Binder design against a Corynebacterium DHH family phosphoesterase

Target, a DHH family phosphoesterase from Corynebacterium (possibly a single domain): MGADIQQINHNLFDAYSLDDMRLIGQVLAALRTEQSTHKSTRSNANIVIACVHHWMIEGHSRDAVESIADYVRGLYGVDLAVVLKEYSPETWTISLRSDSWDVVAVARKCGGGGHVHAAGMTLHGTEQEIIGSIMAAVAAAAETAKL

Starting minibinder: SSMRRWIIEKIEKRLRYLYRLREVVRDNPEYYRIVETLIEDYESILEELRNNPDVDLPAAYEVKHAIDGKLRELARRLQ

This is the structural model for those sequences.
Amino acid sequence: MGADIQQINHNLFDAYSLDDMRLIGQVLAALRTEQSTHKSTRSNANIVIACVHHWMIEGHSRDAVESIADYVRGLYGVDLAVVLKEYSPETWTISLRSDSWDVVAVARKCGGGGHVHAAGMTLHGTEQEIIGSIMAAVAAAAETAKL
Amino acid sequence: SSMRRWIIEKIEKRLRYLYRLREVVRDNPEYYRIVETLIEDYESILEELRNNPDVDLPAAYEVKHAIDGKLRELARRLQ
């Protein structure tokens, strides 16, 4: 074998370029919030949305774009982090992350899947249209699946 | 699609590391079993990605990401 465990481990996960880090910084600086008003419990849910448009993605690694969900998941006071990634015009790869919610319930209402704390789906439309669809799925999942 | 290929390449990289790690830990039954389980999990989603054209790629990525979390935890324990 020759390689030890430390040699094997140091190649396991990627590093980002300076430009990739600048993209991540730009997306994080533009984070916005939505409130869930569809719960019977007085709209107490905080949802954070990160949006990465196709022109922002150009020239960057998919690894850097996909890493954004890890950064937003750790935000204090956030029930759901939503990352919108427009890899092609009006075609969005969506990441849902939560430490407390069953996000696969939301993703399945949009034709997606995943696991309880990290799920994804594909949606088509303008940014506003896909946000509307996601918020409707959140409301529907909250009524049936106890987010 | 480019996303399908990208996910497959990530899983293949993880499996290459795990196959090598399995040899390194072969005399430790606890770690060997953990490595075998991770291999089985990655191979299962890889088979689906290769053979099922209807797989939802964002969902498959999140399943891979969950397995990556377990691999990261194993790597930390082995340090």

All structures and binding changes described here were computed, and none was measured.

The first variant was Pro58→Leu, near the start of the binder's third helix, where proline rested against the target's strand residues Thr93, Gly120 and Met121. The predicted effect was a looser hold than that of the incumbent, the best design so far, which was still the starting sequence. The model could not place the variant reliably; leucine was probably too large for a spot so close to the target's backbone.

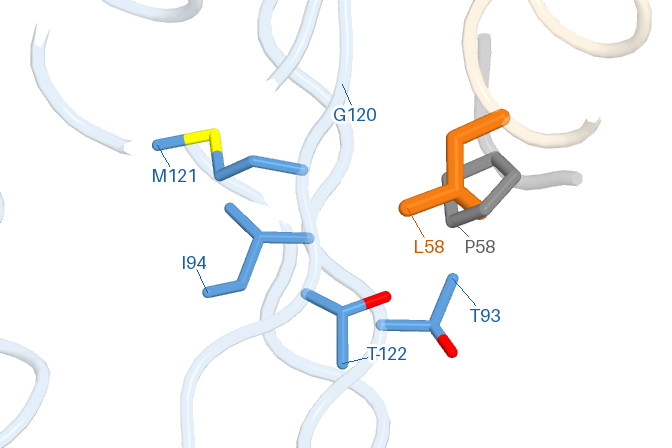
Pro58→Leu beside target Thr93, Gly120 and Met121, with the old side chain in gray, the new one in orange and target residues in blue. These views use one predicted model apiece and draw its polar contacts as dashes; the description keeps to bonds found in a majority of the models.

Ala59→Met altered the next binder residue, which lay against Gly113 in a glycine-rich target loop. Compared with the incumbent, it was predicted to reduce affinity. No dependable bound arrangement emerged, and the loop may have left no room for a longer side chain.

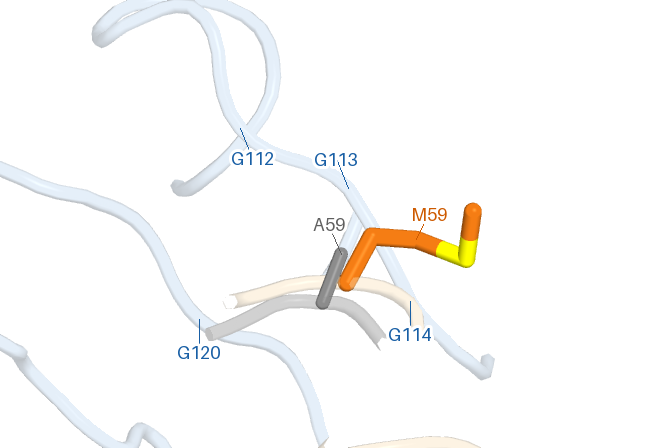
Ala59→Met with target Gly112, Gly113, Gly114 and Gly120.

Gln79→Asn shortened the binder's last residue, which grazed target Asn9. Next to the incumbent, this variant was predicted to bind about equally well and was not kept. Asparagine only brushed target Ile5 and Gln6, suggesting that the tip of the chain contributed little.

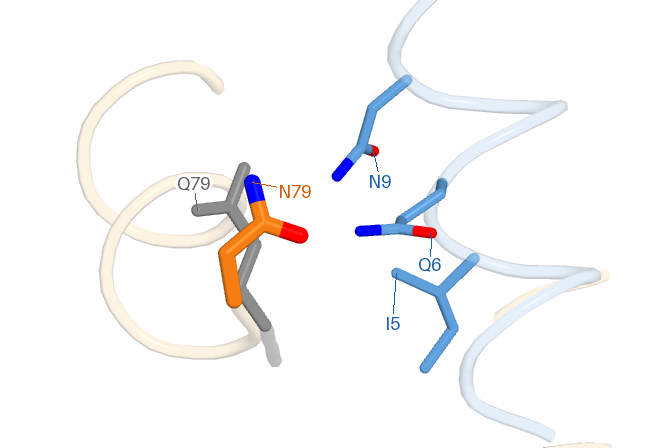
Gln79→Asn with target Ile5, Gln6 and Asn9.

Lys10→Leu, in the binder's first helix, replaced a lysine that formed a salt bridge with target Asp63. Following the mutation, the modelled complex showed essentially unchanged binding, and lysine stayed. Leucine hardly reached Asp63, while binder Tyr17 gained a hydrogen bond to the backbone of target Asp4. Either that compensated or the salt bridge was worth little, as is common for solvent-exposed pairs.

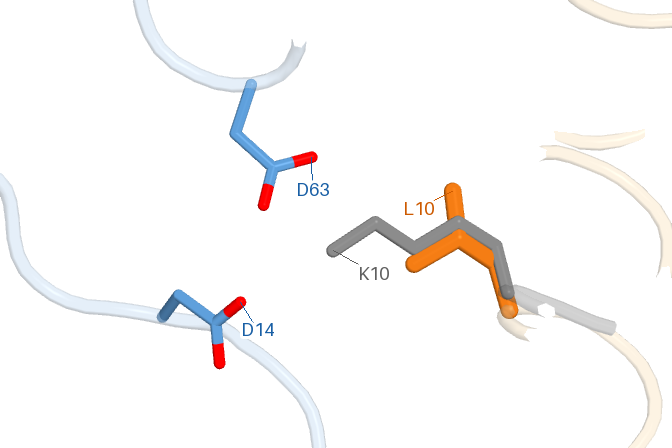
Lys10→Leu with target Asp14 and Asp63.

Asp68→Ala removed a third-helix carboxylate that had only glancing contact with target Phe13. With this mutation, affinity was expected to decrease. The model gave no trustworthy placement, and so faint an original contact did not explain the loss.

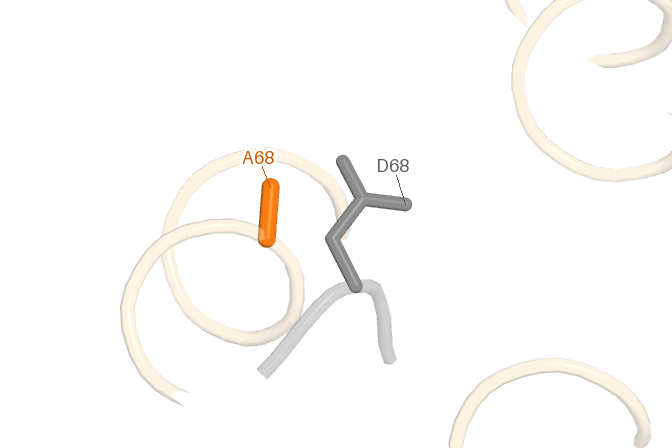
Asp68→Ala, with no target residue near enough to be drawn.

Leu78→Phe enlarged a residue at the end of the binder's third helix that leaned on target Ile5. The predicted hold was neither appreciably tighter nor looser, so the incumbent stood. Phenylalanine met the same isoleucine, and binder Tyr17 picked up a hydrogen bond to target Asn9. Either hydrophobic side chain apparently covered Ile5 adequately.

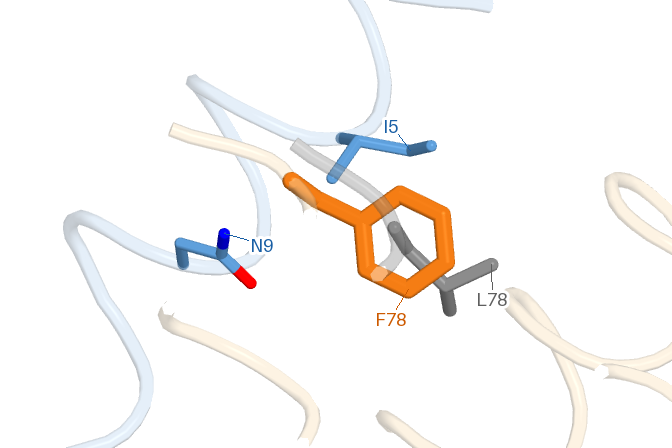
Leu78→Phe with target Ile5 and Asn9.

Tyr17→Val changed a first-helix residue that lay across Ile8 and Leu12 of the target's N-terminal helix. It was predicted to enhance affinity, and the variant became the incumbent. Valine touched target Gln7 and Ile8. Elsewhere, binder His65 gained a hydrogen bond to target Arg97, and binder Arg14 lost contact with target Phe13. A compact hydrophobic side chain may have let the binder seat itself better than the bulky ring had.

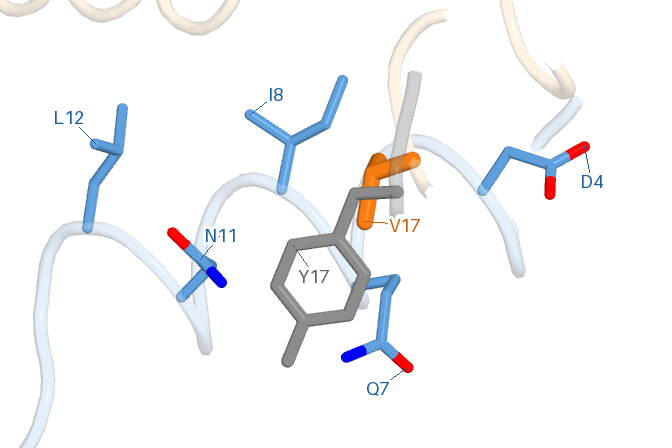
Tyr17→Val with target Gln7, Ile8, Asn11 and Leu12.

Glu62→Tyr replaced a third-helix glutamate that hydrogen-bonded to target Ser95, formed a salt bridge with Arg97 and lay against Ala118 and Ala119. Next to the incumbent, the variant was predicted to bind far worse. Its position on the target was left uncertain. Tyrosine lacked a charge to pair with Arg97, and its ring probably crowded these strands as well.

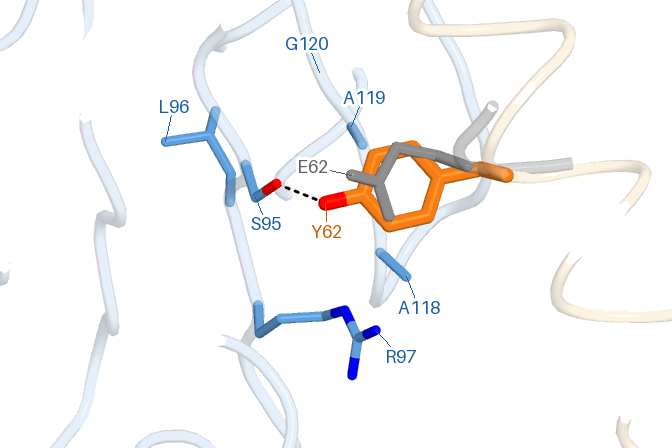
Glu62→Tyr with target Ser95, Arg97, Ala118 and Ala119.

Pro58→Ala returned to the binder proline facing target Thr93, Gly120 and Met121. The modelled complex showed greatly improved binding, and this variant took over as incumbent. Alanine kept the same partners, while nearby binder Asp56 now touched target Met121 and hydrogen-bonded to the backbone of Thr122. Binder Lys13 also gained a backbone hydrogen bond with target Asn11. Taken with the leucine result, this suggested that a small side chain let the start of the helix settle closer to the target's strands.

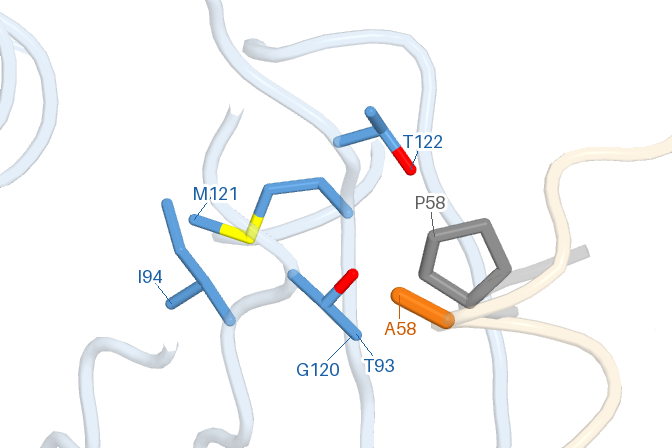
Pro58→Ala with target Thr93, Gly120, Met121 and Thr122.

Arg72→Gln took the charge off a third-helix residue that was then resting on target Leu12. Affinity was expected to stay roughly put, and the mutation was not carried forward. Glutamine touched both Leu12 and Phe13 of the target, so the contact there probably did not depend on a positive charge.

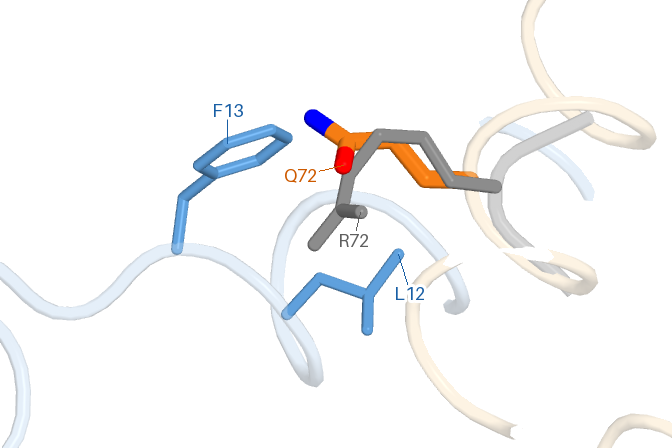
Arg72→Gln with target Leu12 and Phe13.

Glu62→Gln neutralized the binder glutamate while preserving its size. Besides engaging target Ser95, Arg97, Ala118 and Ala119, the glutamate sat close to the like charge of target Glu66. The predicted hold was far looser. Glutamine still hydrogen-bonded to Ser95 and Arg97 and touched both alanines, but the salt bridge was gone, as were binder His65's contacts with Arg97 and Lys13's bond with target Asn11. Since the shape was nearly the same, the negative charge was probably what mattered, outweighing any repulsion from Glu66.

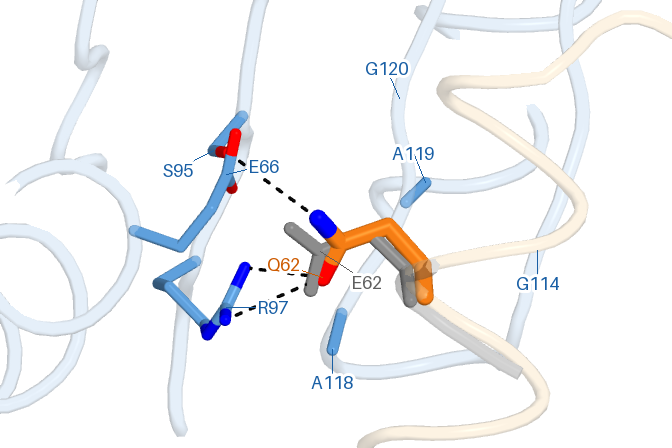
Glu62→Gln with target Glu66, Ser95, Arg97, Ala118 and Ala119.

Ala66→Val added bulk one helical turn further along the binder, where alanine met His115 in the target's glycine-rich loop. Compared with the incumbent, it was predicted to enhance affinity, and it was adopted. Valine still contacted His115, while binder Asp56 gained contact with target Gly112 and binder Arg72 left target Leu12. The extra methyl groups may have covered the histidine ring more fully.

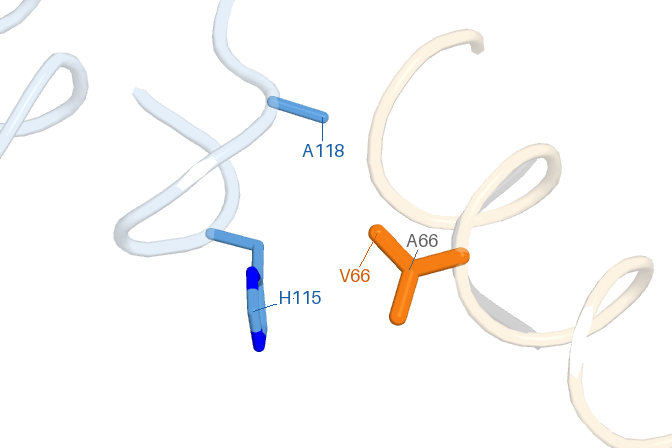
Ala66→Val with target His115 and Ala118.

Glu62→Tyr was then tried on this updated incumbent, whose glutamate still engaged target Ser95, Arg97, Ala118 and Ala119. The variant was predicted to bind far worse. Once again it could not be docked with any certainty, suggesting that the gains at binder positions 58 and 66 could not make up for losing the carboxylate.

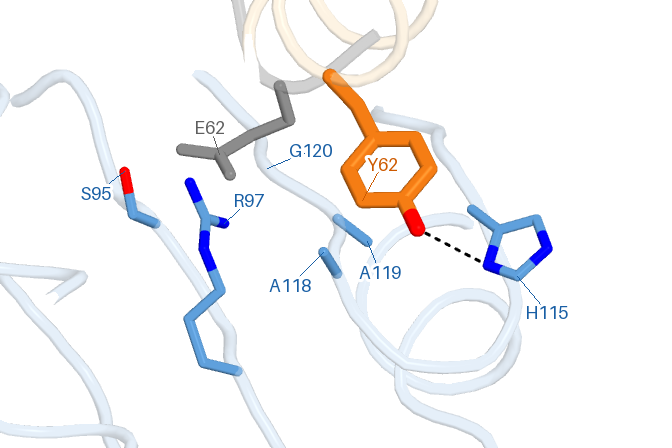
Glu62→Tyr with target Ser95, Arg97, His115, Ala118 and Ala119.

Arg20→Tyr replaced a first-helix arginine that formed a salt bridge with target Asp4. The modelled complex showed largely unchanged binding, and arginine was retained. Tyrosine lay against target Ile8 instead. Binder Arg14 traded its hydrogen bond to the backbone of target Asn11 for contact with Leu12, and binder Val17 lost target Gln7. The new hydrophobic contacts may have roughly balanced the lost polar ones.

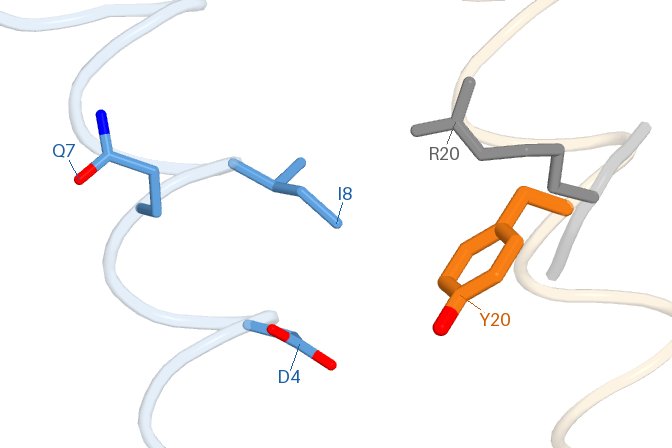
Arg20→Tyr with target Asp4, Gln7 and Ile8.

Ala59→Val put a branched side chain where the binder's alanine touched target Gly113. With this mutation, affinity was expected to fall. Valine reached both Gly112 and Gly113, but binder Asp56 lost its packing against target Gly112 and Thr122. As with methionine, extra bulk probably held this end of the helix away from the target.

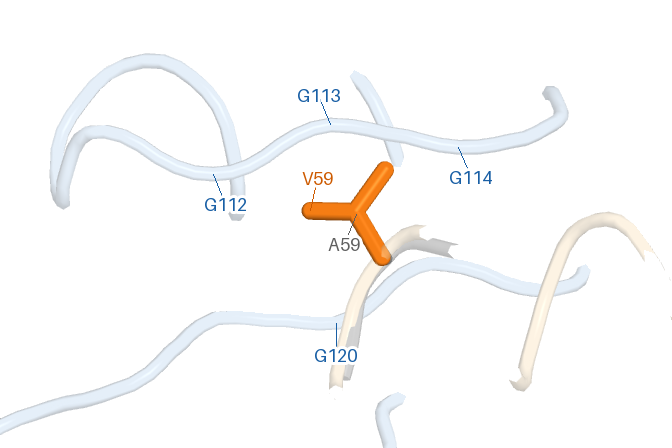
Ala59→Val with target Gly112, Gly113, Gly114 and Gly120.

Asp56→Asn neutralized a binder residue in the loop before the third helix. The aspartate touched target Gly112, Met121 and Thr122, and hydrogen-bonded to both the backbone and side chain of Thr122. The predicted effect was a looser hold. Asparagine gave up those contacts for a hydrogen bond to the backbone of target Gly111, and binder Ala58 lost contact with target Thr93. A carboxylate, which accepts hydrogen bonds through both oxygens, probably suited Thr122 better than an amide did.

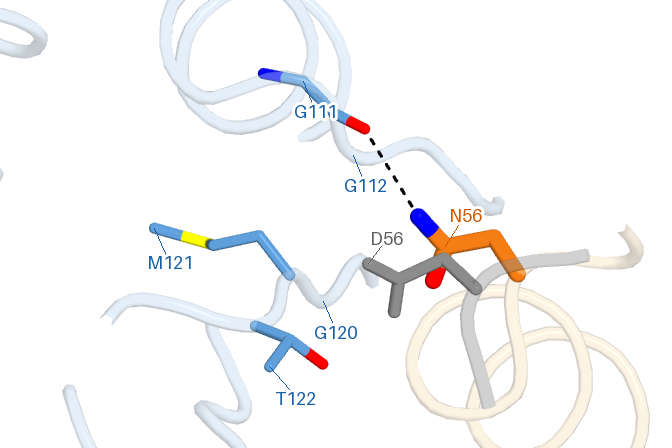
Asp56→Asn with target Gly111, Gly112, Met121 and Thr122.

The best design overall carried Tyr17→Val/Pro58→Ala/Ala66→Val. It was predicted to bind far better than the starting design, with a confidently modelled interface.

Final minibinder: SSMRRWIIEKIEKRLRVLYRLREVVRDNPEYYRIVETLIEDYESILEELRNNPDVDLAAAYEVKHVIDGKLRELARRLQ

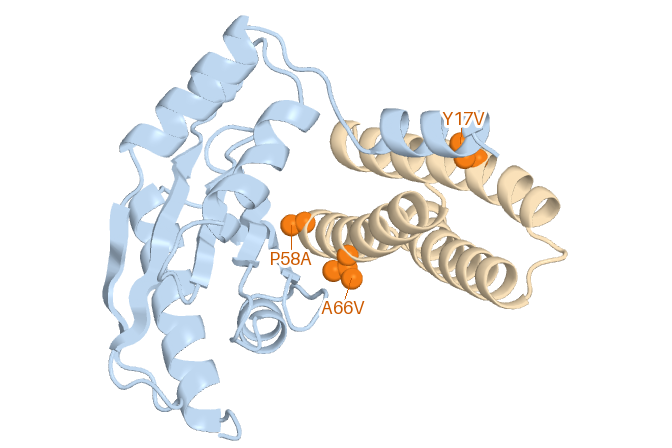
The whole final complex, with the target in pale blue, the binder in pale orange and the side chains that differ from the start as orange spheres.

For this target, the predictions favored an interface carried by the binder's third helix and the loop leading into it. Binder position 62 needed a negative charge facing target Arg97 and Ser95, and position 56 did better with aspartate than asparagine beside target Thr122. Alanine was preferred at binder positions 58 and 59, against the target's strands and glycine-rich loop. Valine was favored at position 66, over target His115, and at position 17, against target Ile8. Binder positions 10, 20, 72, 78 and 79 each tolerated the one substitution tried, without a clear gain. The changes the predictions argued against were neutralizing Glu62 or Asp56, putting anything bulkier than alanine at 58 or 59, and trimming Asp68 to alanine, although that residue's role remained unexplained.